# Editing a nanobody against a TRAM domain-containing protein

The target was a TRAM domain-containing protein from Verrucomicrobiota.

Target sequence: MSPDTKVSLTIEDIAFGGEGVARLNGFVVFVPFVLPDEVVEAEITEVKKKFARARLLRVLRASPDRVAPECRYFGDCGGCQYQHVGYAAQLRIKHKQITDLFQRIGGFAGSAIEPVVPCLQQYGYRNRIMVRSQWDKFKKGLNIGFIRHDNRLVLDIEECKIAGPALNEQINRVRAEPPAKGGLKVALRVAP

Starting nanobody, numbered sequentially along the chain: QVQLVESGGSLVQPGGSLRLSCAASGRTSSINATGWFRQAPGKEREFVAAIILIVDYTNYADSAKGRFTLSRDNTKNTVYLQMNSLKPDDTAVYYCAAAEYLYSDMPEEDYDYWGQGTQVTVSS

In silico complex, binder last:
Amino acid sequence: MSPDTKVSLTIEDIAFGGEGVARLNGFVVFVPFVLPDEVVEAEITEVKKKFARARLLRVLRASPDRVAPECRYFGDCGGCQYQHVGYAAQLRIKHKQITDLFQRIGGFAGSAIEPVVPCLQQYGYRNRIMVRSQWDKFKKGLNIGFIRHDNRLVLDIEECKIAGPALNEQINRVRAEPPAKGGLKVALRVAP
Amino acid sequence: QVQLVESGGSLVQPGGSLRLSCAASGRTSSINATGWFRQAPGKEREFVAAIILIVDYTNYADSAKGRFTLSRDNTKNTVYLQMNSLKPDDTAVYYCAAAEYLYSDMPEEDYDYWGQGTQVTVSS
């Protein structure tokens, strides 16, 4: 089935991995790039026996924790899940996910889990990344970047905001002297 | 431009069964949810059951779970409510409703089309 039904969803929670959890009259629907308590319009993209997935179309009622992402590729790129979420809220979401996981596995009380330690640098913090190459027939060239969050196509990027300046310089070198063909993975890292 | 017609309401004894039908006509392809509601004398109309068509999922009110089953026949554009183990508390006018646009919760105000209702009476 190729569903294209638009729905209004109230986001209840954020699942492990960063997708929002909503329900259509009790039936679970996963939606990326959302926050708890938001009301969003989404399009059903995949229906399974026990859940569906949807693509975010627009936010009808935003969370106060929502912020504008700095990266122009956010929403398409598969490498970032939380740029729409204020940092304090990101820490709370991650703490809750870890607490829920330990309670499910071992029955630990939430008070036994220490708060997530904040990072002072919210962007530019990565010192290694994996970029991929893919031939694009229409532009007659290689896309160099990351797999999109919704399919297996490589999004061509000029810059990754969570990578530091040295890694972005390496991305630029790969784009200037690209691999001979698509389908390759290129590990980039900052030397110690 | 959707019309809904309920049928099958009647008088039954406690413990009995009834099958209600909701036949849809008009622009039925625009319908994405069908629900049953009921209103007892002197009470507010309440949710009974609904099916969300895109995900083929049926939800029931607590008072209906285990006794009522909602099903459909897409070739006839008809939704059925099989009501078993009926009790006097089930006495009400039963309404079929349909919605084009879906929300996480589907309270009665989110249904666009309504039938005229069919009376179900469970007498002691």

All structures and outcomes here were computed, and remain predictions that no experiment has checked.

## Step 1: I52R, V55L, S104M

With I52R, V55L and S104M in place, the binder was predicted to fall far short of the starting design, which remained the baseline. In CDR2, I52 had rested against target L24 and N25, and V55 against target F27 and V47. In CDR3, S104 had formed hydrogen bonds with the backbone of target S8, T10, R23 and N25. The variant could not be placed reliably, perhaps because larger side chains crowded these sites.

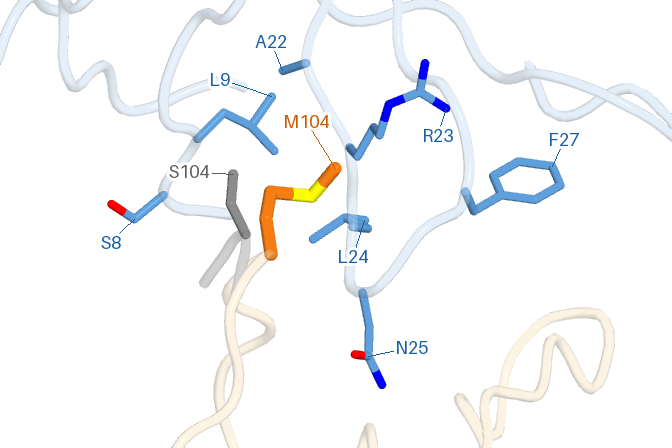
S104M overlaid on the baseline pose near target S8, R23 and N25, with the old side chain gray, the new one orange and target residues blue. Only one of the repeated predictions is pictured each time, with dashes for its possible hydrogen bonds; some don't hold up in repeat predictions, and the text doesn't count them.

## Step 2: N32K, A99I, Y103T

The predicted interface for N32K, A99I and Y103T was far worse than the baseline's. Binder N32 had grazed target T5, A99 had made no lasting contact, and Y103 had leaned on target S8. Losing the aromatic ring was a plausible cause, though no dependable complex emerged to show it.

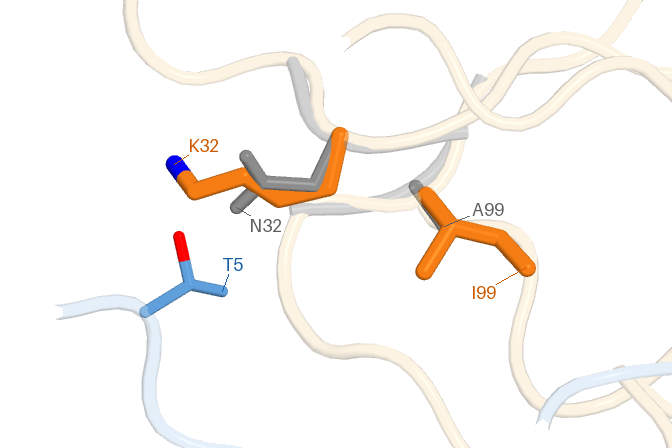
N32K and A99I overlaid on the baseline pose, with target T5.

## Step 3: V55P, N59H, Y101R

What V55P, N59H and Y101R did to predicted binding was reduce it sharply. Binder N59 had hydrogen-bonded to target N25, while Y101 had lain along target K6, V7 and S8 and bonded to E41. Arginine might seem a natural partner for that glutamate, but the variant's position was uncertain, and the three edits could not be separated.

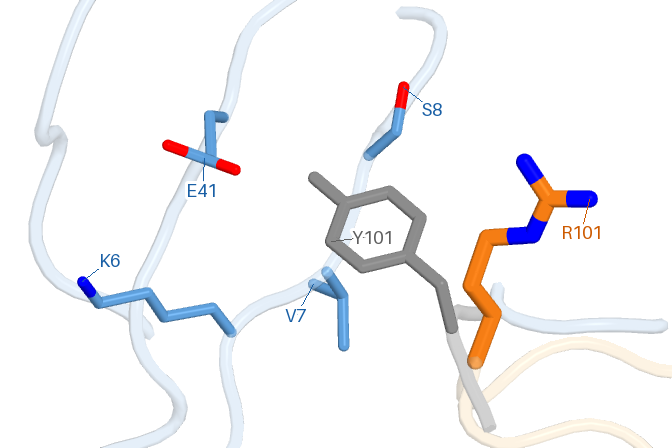
Y101R overlaid on the baseline pose beside target K6, V7, S8 and E41.

## Step 4: N32K

Edited by N32K alone, the binder was expected to bind more strongly, and it became the baseline. Where asparagine had only brushed target T5, this CDR1 lysine packed against it, probably helped by its longer hydrocarbon stem. A useful edit had thus been masked by its companions in step 2.

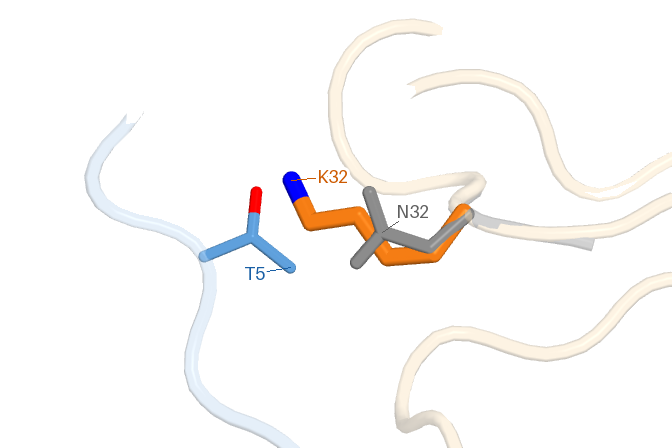
N32K beside target T5.

## Step 5: I52L, Y57F, L102V

With I52L, Y57F and L102V, the modelled binder underperformed the baseline. L52 kept target L24 but lost N25, while F57 covered target G26 and F27 as tyrosine had. V102 retained the backbone hydrogen bond to target S8 but gave up leucine's packing against target V7 and L24, suggesting that valine was too short. Elsewhere, binder K32 gained target D4, and I54 lost target P3.

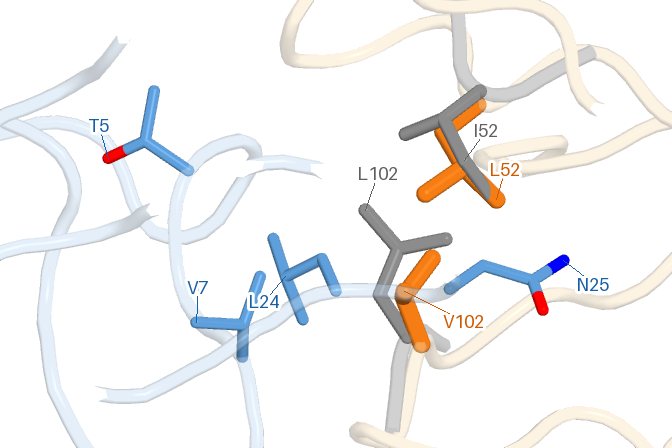
L102V and I52L with target T5, V7, L24 and N25.

## Step 6: I52S, V55S, L102N

For I52S, V55S and L102N, the computed interface was much poorer than the baseline's. The original side chains had together covered target V7, L24, F27 and V47. Polar replacements probably suited this hydrophobic surface badly, and no reliable binding arrangement was found.

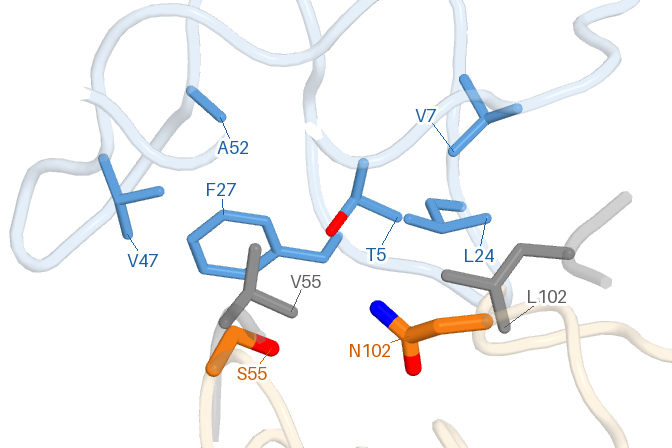
L102N and V55S overlaid on the baseline pose near target V7, L24, F27 and V47.

## Step 7: Y57F, Y101I, S104G

The effect of Y57F, Y101I and S104G was a steep drop in predicted binding, with no trustworthy pose. Isoleucine could not supply tyrosine's hydrogen bond to target E41, and glycine lacked serine's hydroxyl for bonding to the target backbone. Since F57 had preserved its contacts in step 5, the CDR3 edits were the likelier causes.

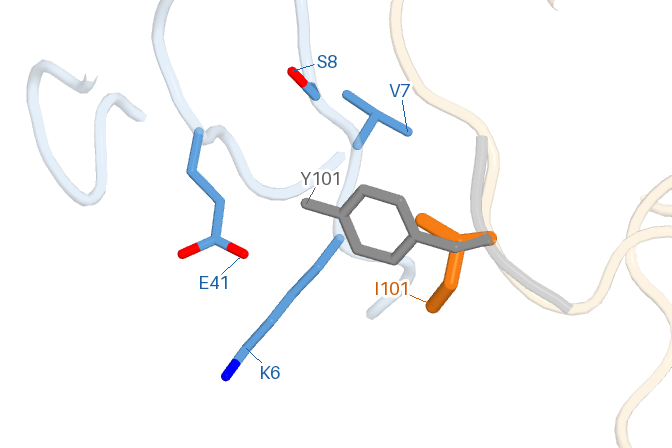
Y101I overlaid on the baseline pose beside target K6, V7, S8 and E41.

## Step 8: A50I, L53F, V55F

Given A50I, L53F and V55F, the binder was predicted to bind more tightly, and all three CDR2 edits joined the baseline. F55 kept valine's contacts with target F27 and V47 and added L24, I44 and A52. I50 packed against target N25, which alanine had hardly reached, while F53 made no steady contact.

Binder Y57 and N59 gained hydrogen bonds to the backbone of target N25, although I52 and N59 stopped packing against that residue and I54 lost target P3. Filling a hydrophobic patch with the F55 ring was the most plausible benefit, but it was not tested alone.

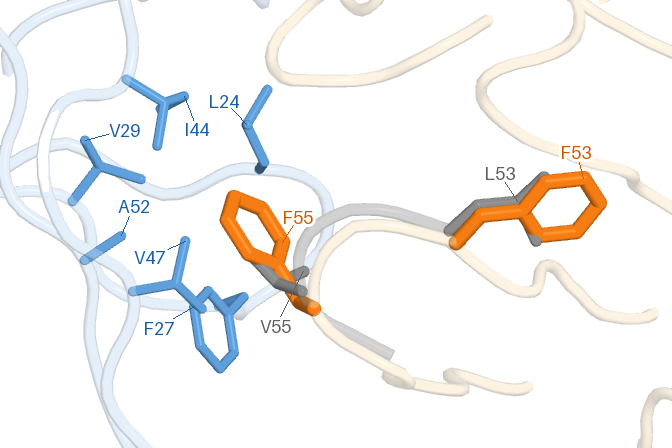
V55F and L53F with target L24, F27, V29, I44, V47 and A52.

## Step 9: I54V, D105E, D110N

Carrying I54V, D105E and D110N, the binder outperformed the baseline in the prediction and replaced it. I54 had by then touched target T5, I44 and V47, whereas valine touched only T5, and neighboring F55 gained target V29. Binder positions 105 and 110 had no persistent contacts before or after. The smaller valine may have let the ring settle, though the CDR3 edits could have acted indirectly.

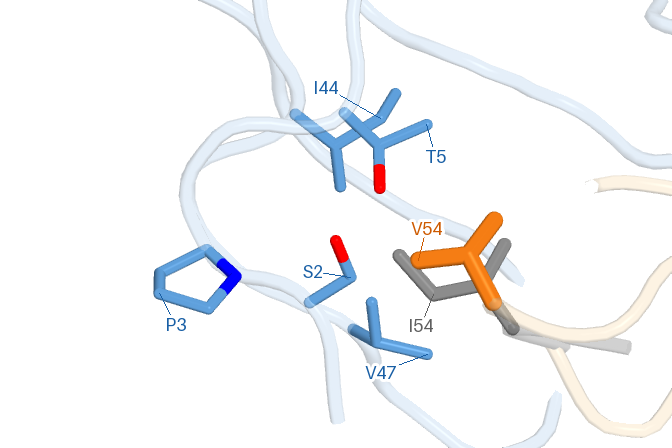
I54V near target T5, I44 and V47.

## Step 10: T58A

The modelled interface for T58A was about equal to the baseline's, and the edit was not kept. Neither side chain engaged the target at this CDR2 position, consistent with the neutral result.

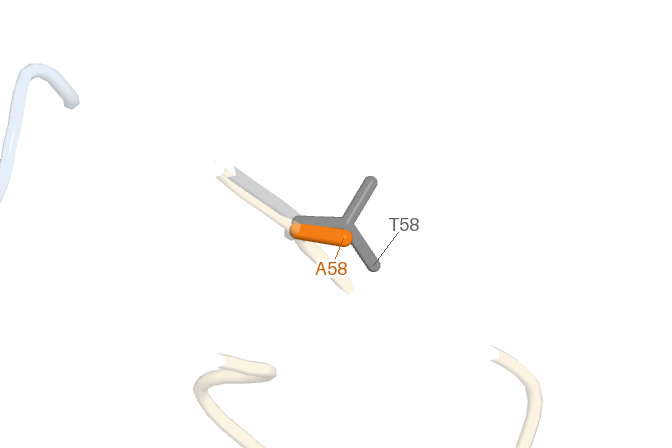
T58A, with no target residue close enough to draw.

## Step 11: T58A, E100R, M106Q

Together, T58A, E100R and M106Q did essentially nothing to predicted binding, so the baseline stood. Binder positions 58 and 100 made no steady contact. M106 had skimmed target N25, and now Q106 and Y103 each made a backbone hydrogen bond to it. Binder I52 gained packing against target N25, and Y57 against target G26, but Y57 and N59 each lost a hydrogen bond to N25. Gains and losses may have cancelled.

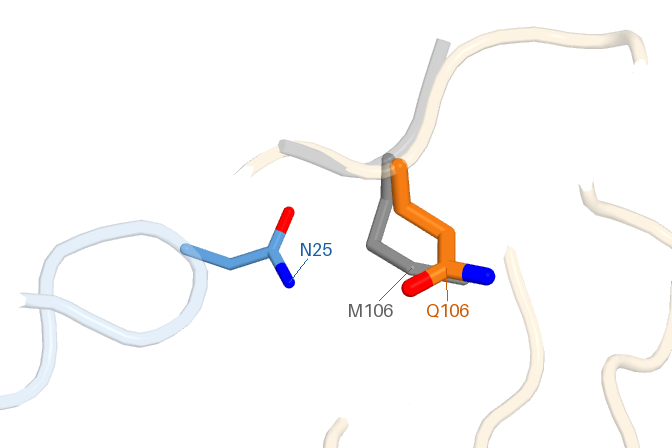
M106Q beside target N25.

## Step 12: K32L, Y101K, S104P

Edited by K32L, Y101K and S104P, the binder was expected to bind far less strongly. L32 touched target T5, which K32 no longer held, but K101 lost all of tyrosine's contacts. P104 packed against target L9 and kept only the hydrogen bond to target N25, as might follow from proline lacking both a backbone NH and a hydroxyl. Binder F55 also lost target V29.

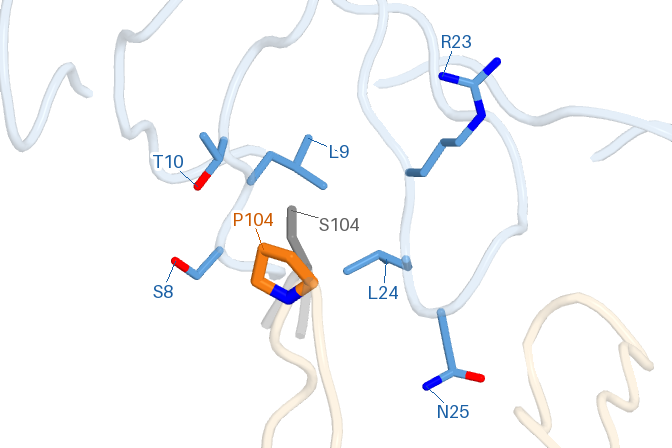
S104P among target S8, L9, T10, R23 and N25.

## Step 13: V54I, Y101R, S104T

With V54I, Y101R and S104T in place, the modelled binder trailed the baseline badly. I54 regained target I44 and V47 while F55 lost target V29, reversing the exchange in step 9. R101 held none of tyrosine's partners, even target E41. T104 added packing against target T10 but lost the bond to target R23, perhaps displaced by its extra methyl group.

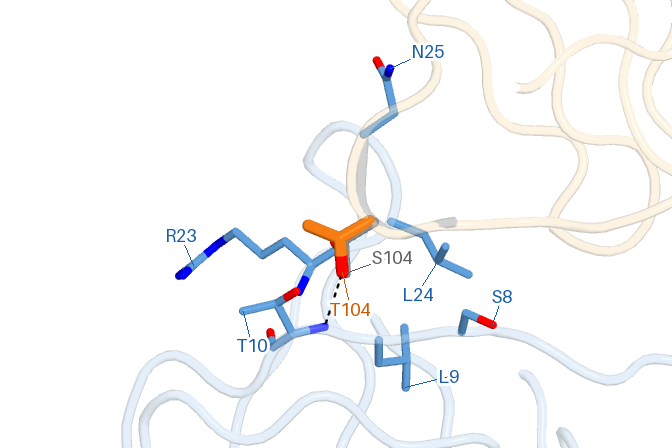
S104T among target S8, T10, R23 and N25.

## Step 14: I50V, Y101K, S104Q

The computed interface for I50V, Y101K and S104Q was far worse than the baseline's. V50 scarcely reached target N25, and K101 again lost tyrosine's contacts. Q104 gained packing and a hydrogen bond with target T10 but dropped the bond to target R23. The added contacts apparently could not offset these losses.

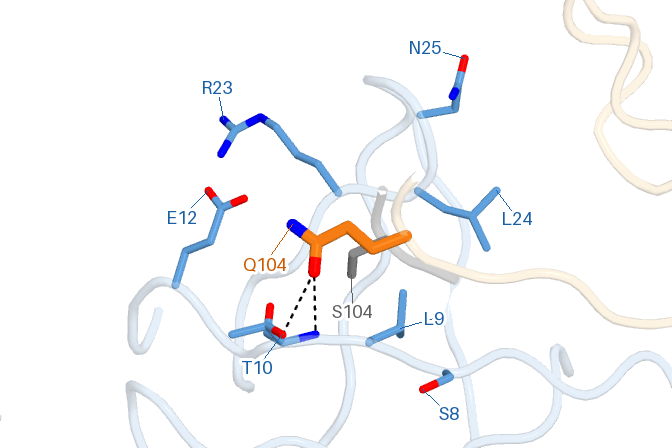
S104Q among target S8, T10, E12, R23 and N25.

## Step 15: A99I, E100R, M106Q

What A99I, E100R and M106Q did to predicted binding was improve it, and all three entered the baseline. Unlike methionine, Q106 both packed against and hydrogen-bonded to target N25, while binder N59 lost its bonds there. Positions 99 and 100 still made no steady contact. Comparison with step 11 suggested that I99 helped in this combination, possibly by shaping CDR3, but the contacts did not show how.

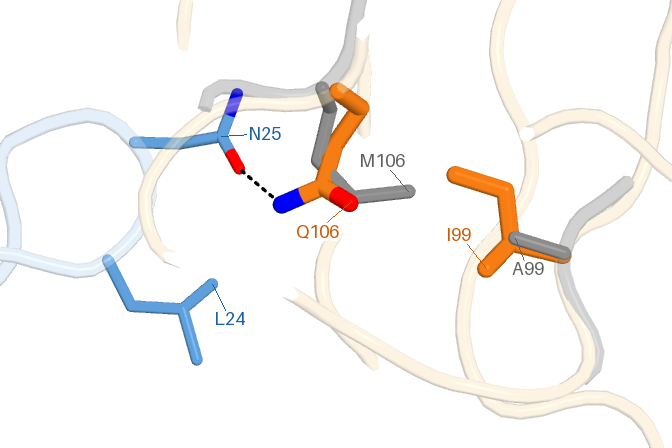
M106Q and A99I with target L24 and N25.

## Step 16: I52Y, Y57F, S104T

Given I52Y, Y57F and S104T, the binder was predicted to bind much more weakly, and its placement became uncertain. Tyrosine may have been too bulky where I52 had met target L24. F57 lacked the hydroxyl that had probably bonded to target N25, and T104 may again have disturbed serine's hydrogen bonds.

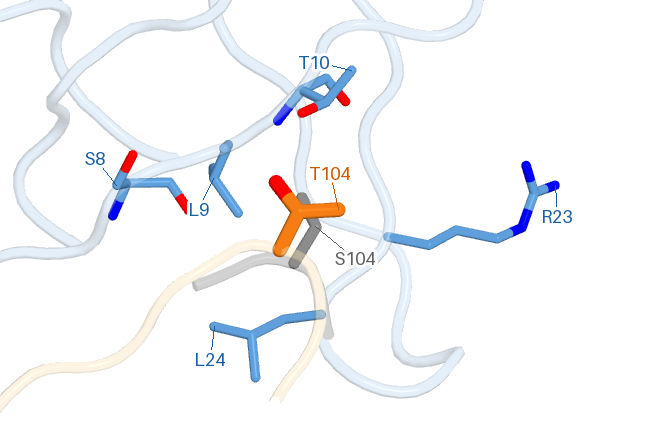
S104T overlaid on the baseline pose near target S8, T10 and R23.

## The best design and what the target favored

The best design came from step 15 and was predicted to bind far better than the start, in a confidently modelled complex. It carried N32K, A50I, L53F, I54V, V55F, A99I, E100R, D105E, M106Q and D110N.

Final sequence: QVQLVESGGSLVQPGGSLRLSCAASGRTSSIKATGWFRQAPGKEREFVAIIIFVFDYTNYADSAKGRFTLSRDNTKNTVYLQMNSLKPDDTAVYYCAAIRYLYSEQPEENYDYWGQGTQVTVSS

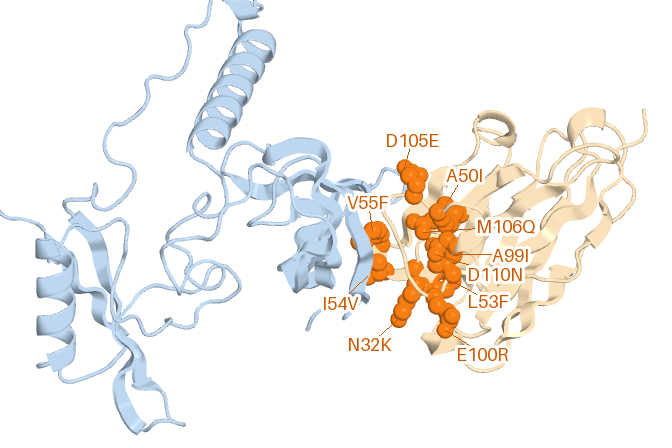
The final complex, with the target pale blue, the binder pale orange and side chains that differ from the start as orange spheres.

In CDR2, the predictions favored hydrophobic cover for the target's strands. An aromatic F55 spanned target L24, F27, V29, I44, V47 and A52, flanked by the aliphatic I52 on target L24 and V54 on target T5 and, in the final model, I44. Target N25 favored hydrogen-bonding partners, supplied by binder Y57 and Q106.

In CDR3, they favored backbone pairing with target S8 through L102 and S104. Around that pairing, the preferred side chains were tyrosine at 101 to lie along the strand and bond to target E41, leucine at 102 to reach target V7 and L24, tyrosine at 103 against target S8, and a small serine at 104 to bond to the target backbone.

The predictions disfavored variants with polar residues at binder positions 52, 55 and 102, a shorter side chain at 102, or any tested replacement of Y101 or S104. Those edits always came in groups, so the individual cost of each remained an inference.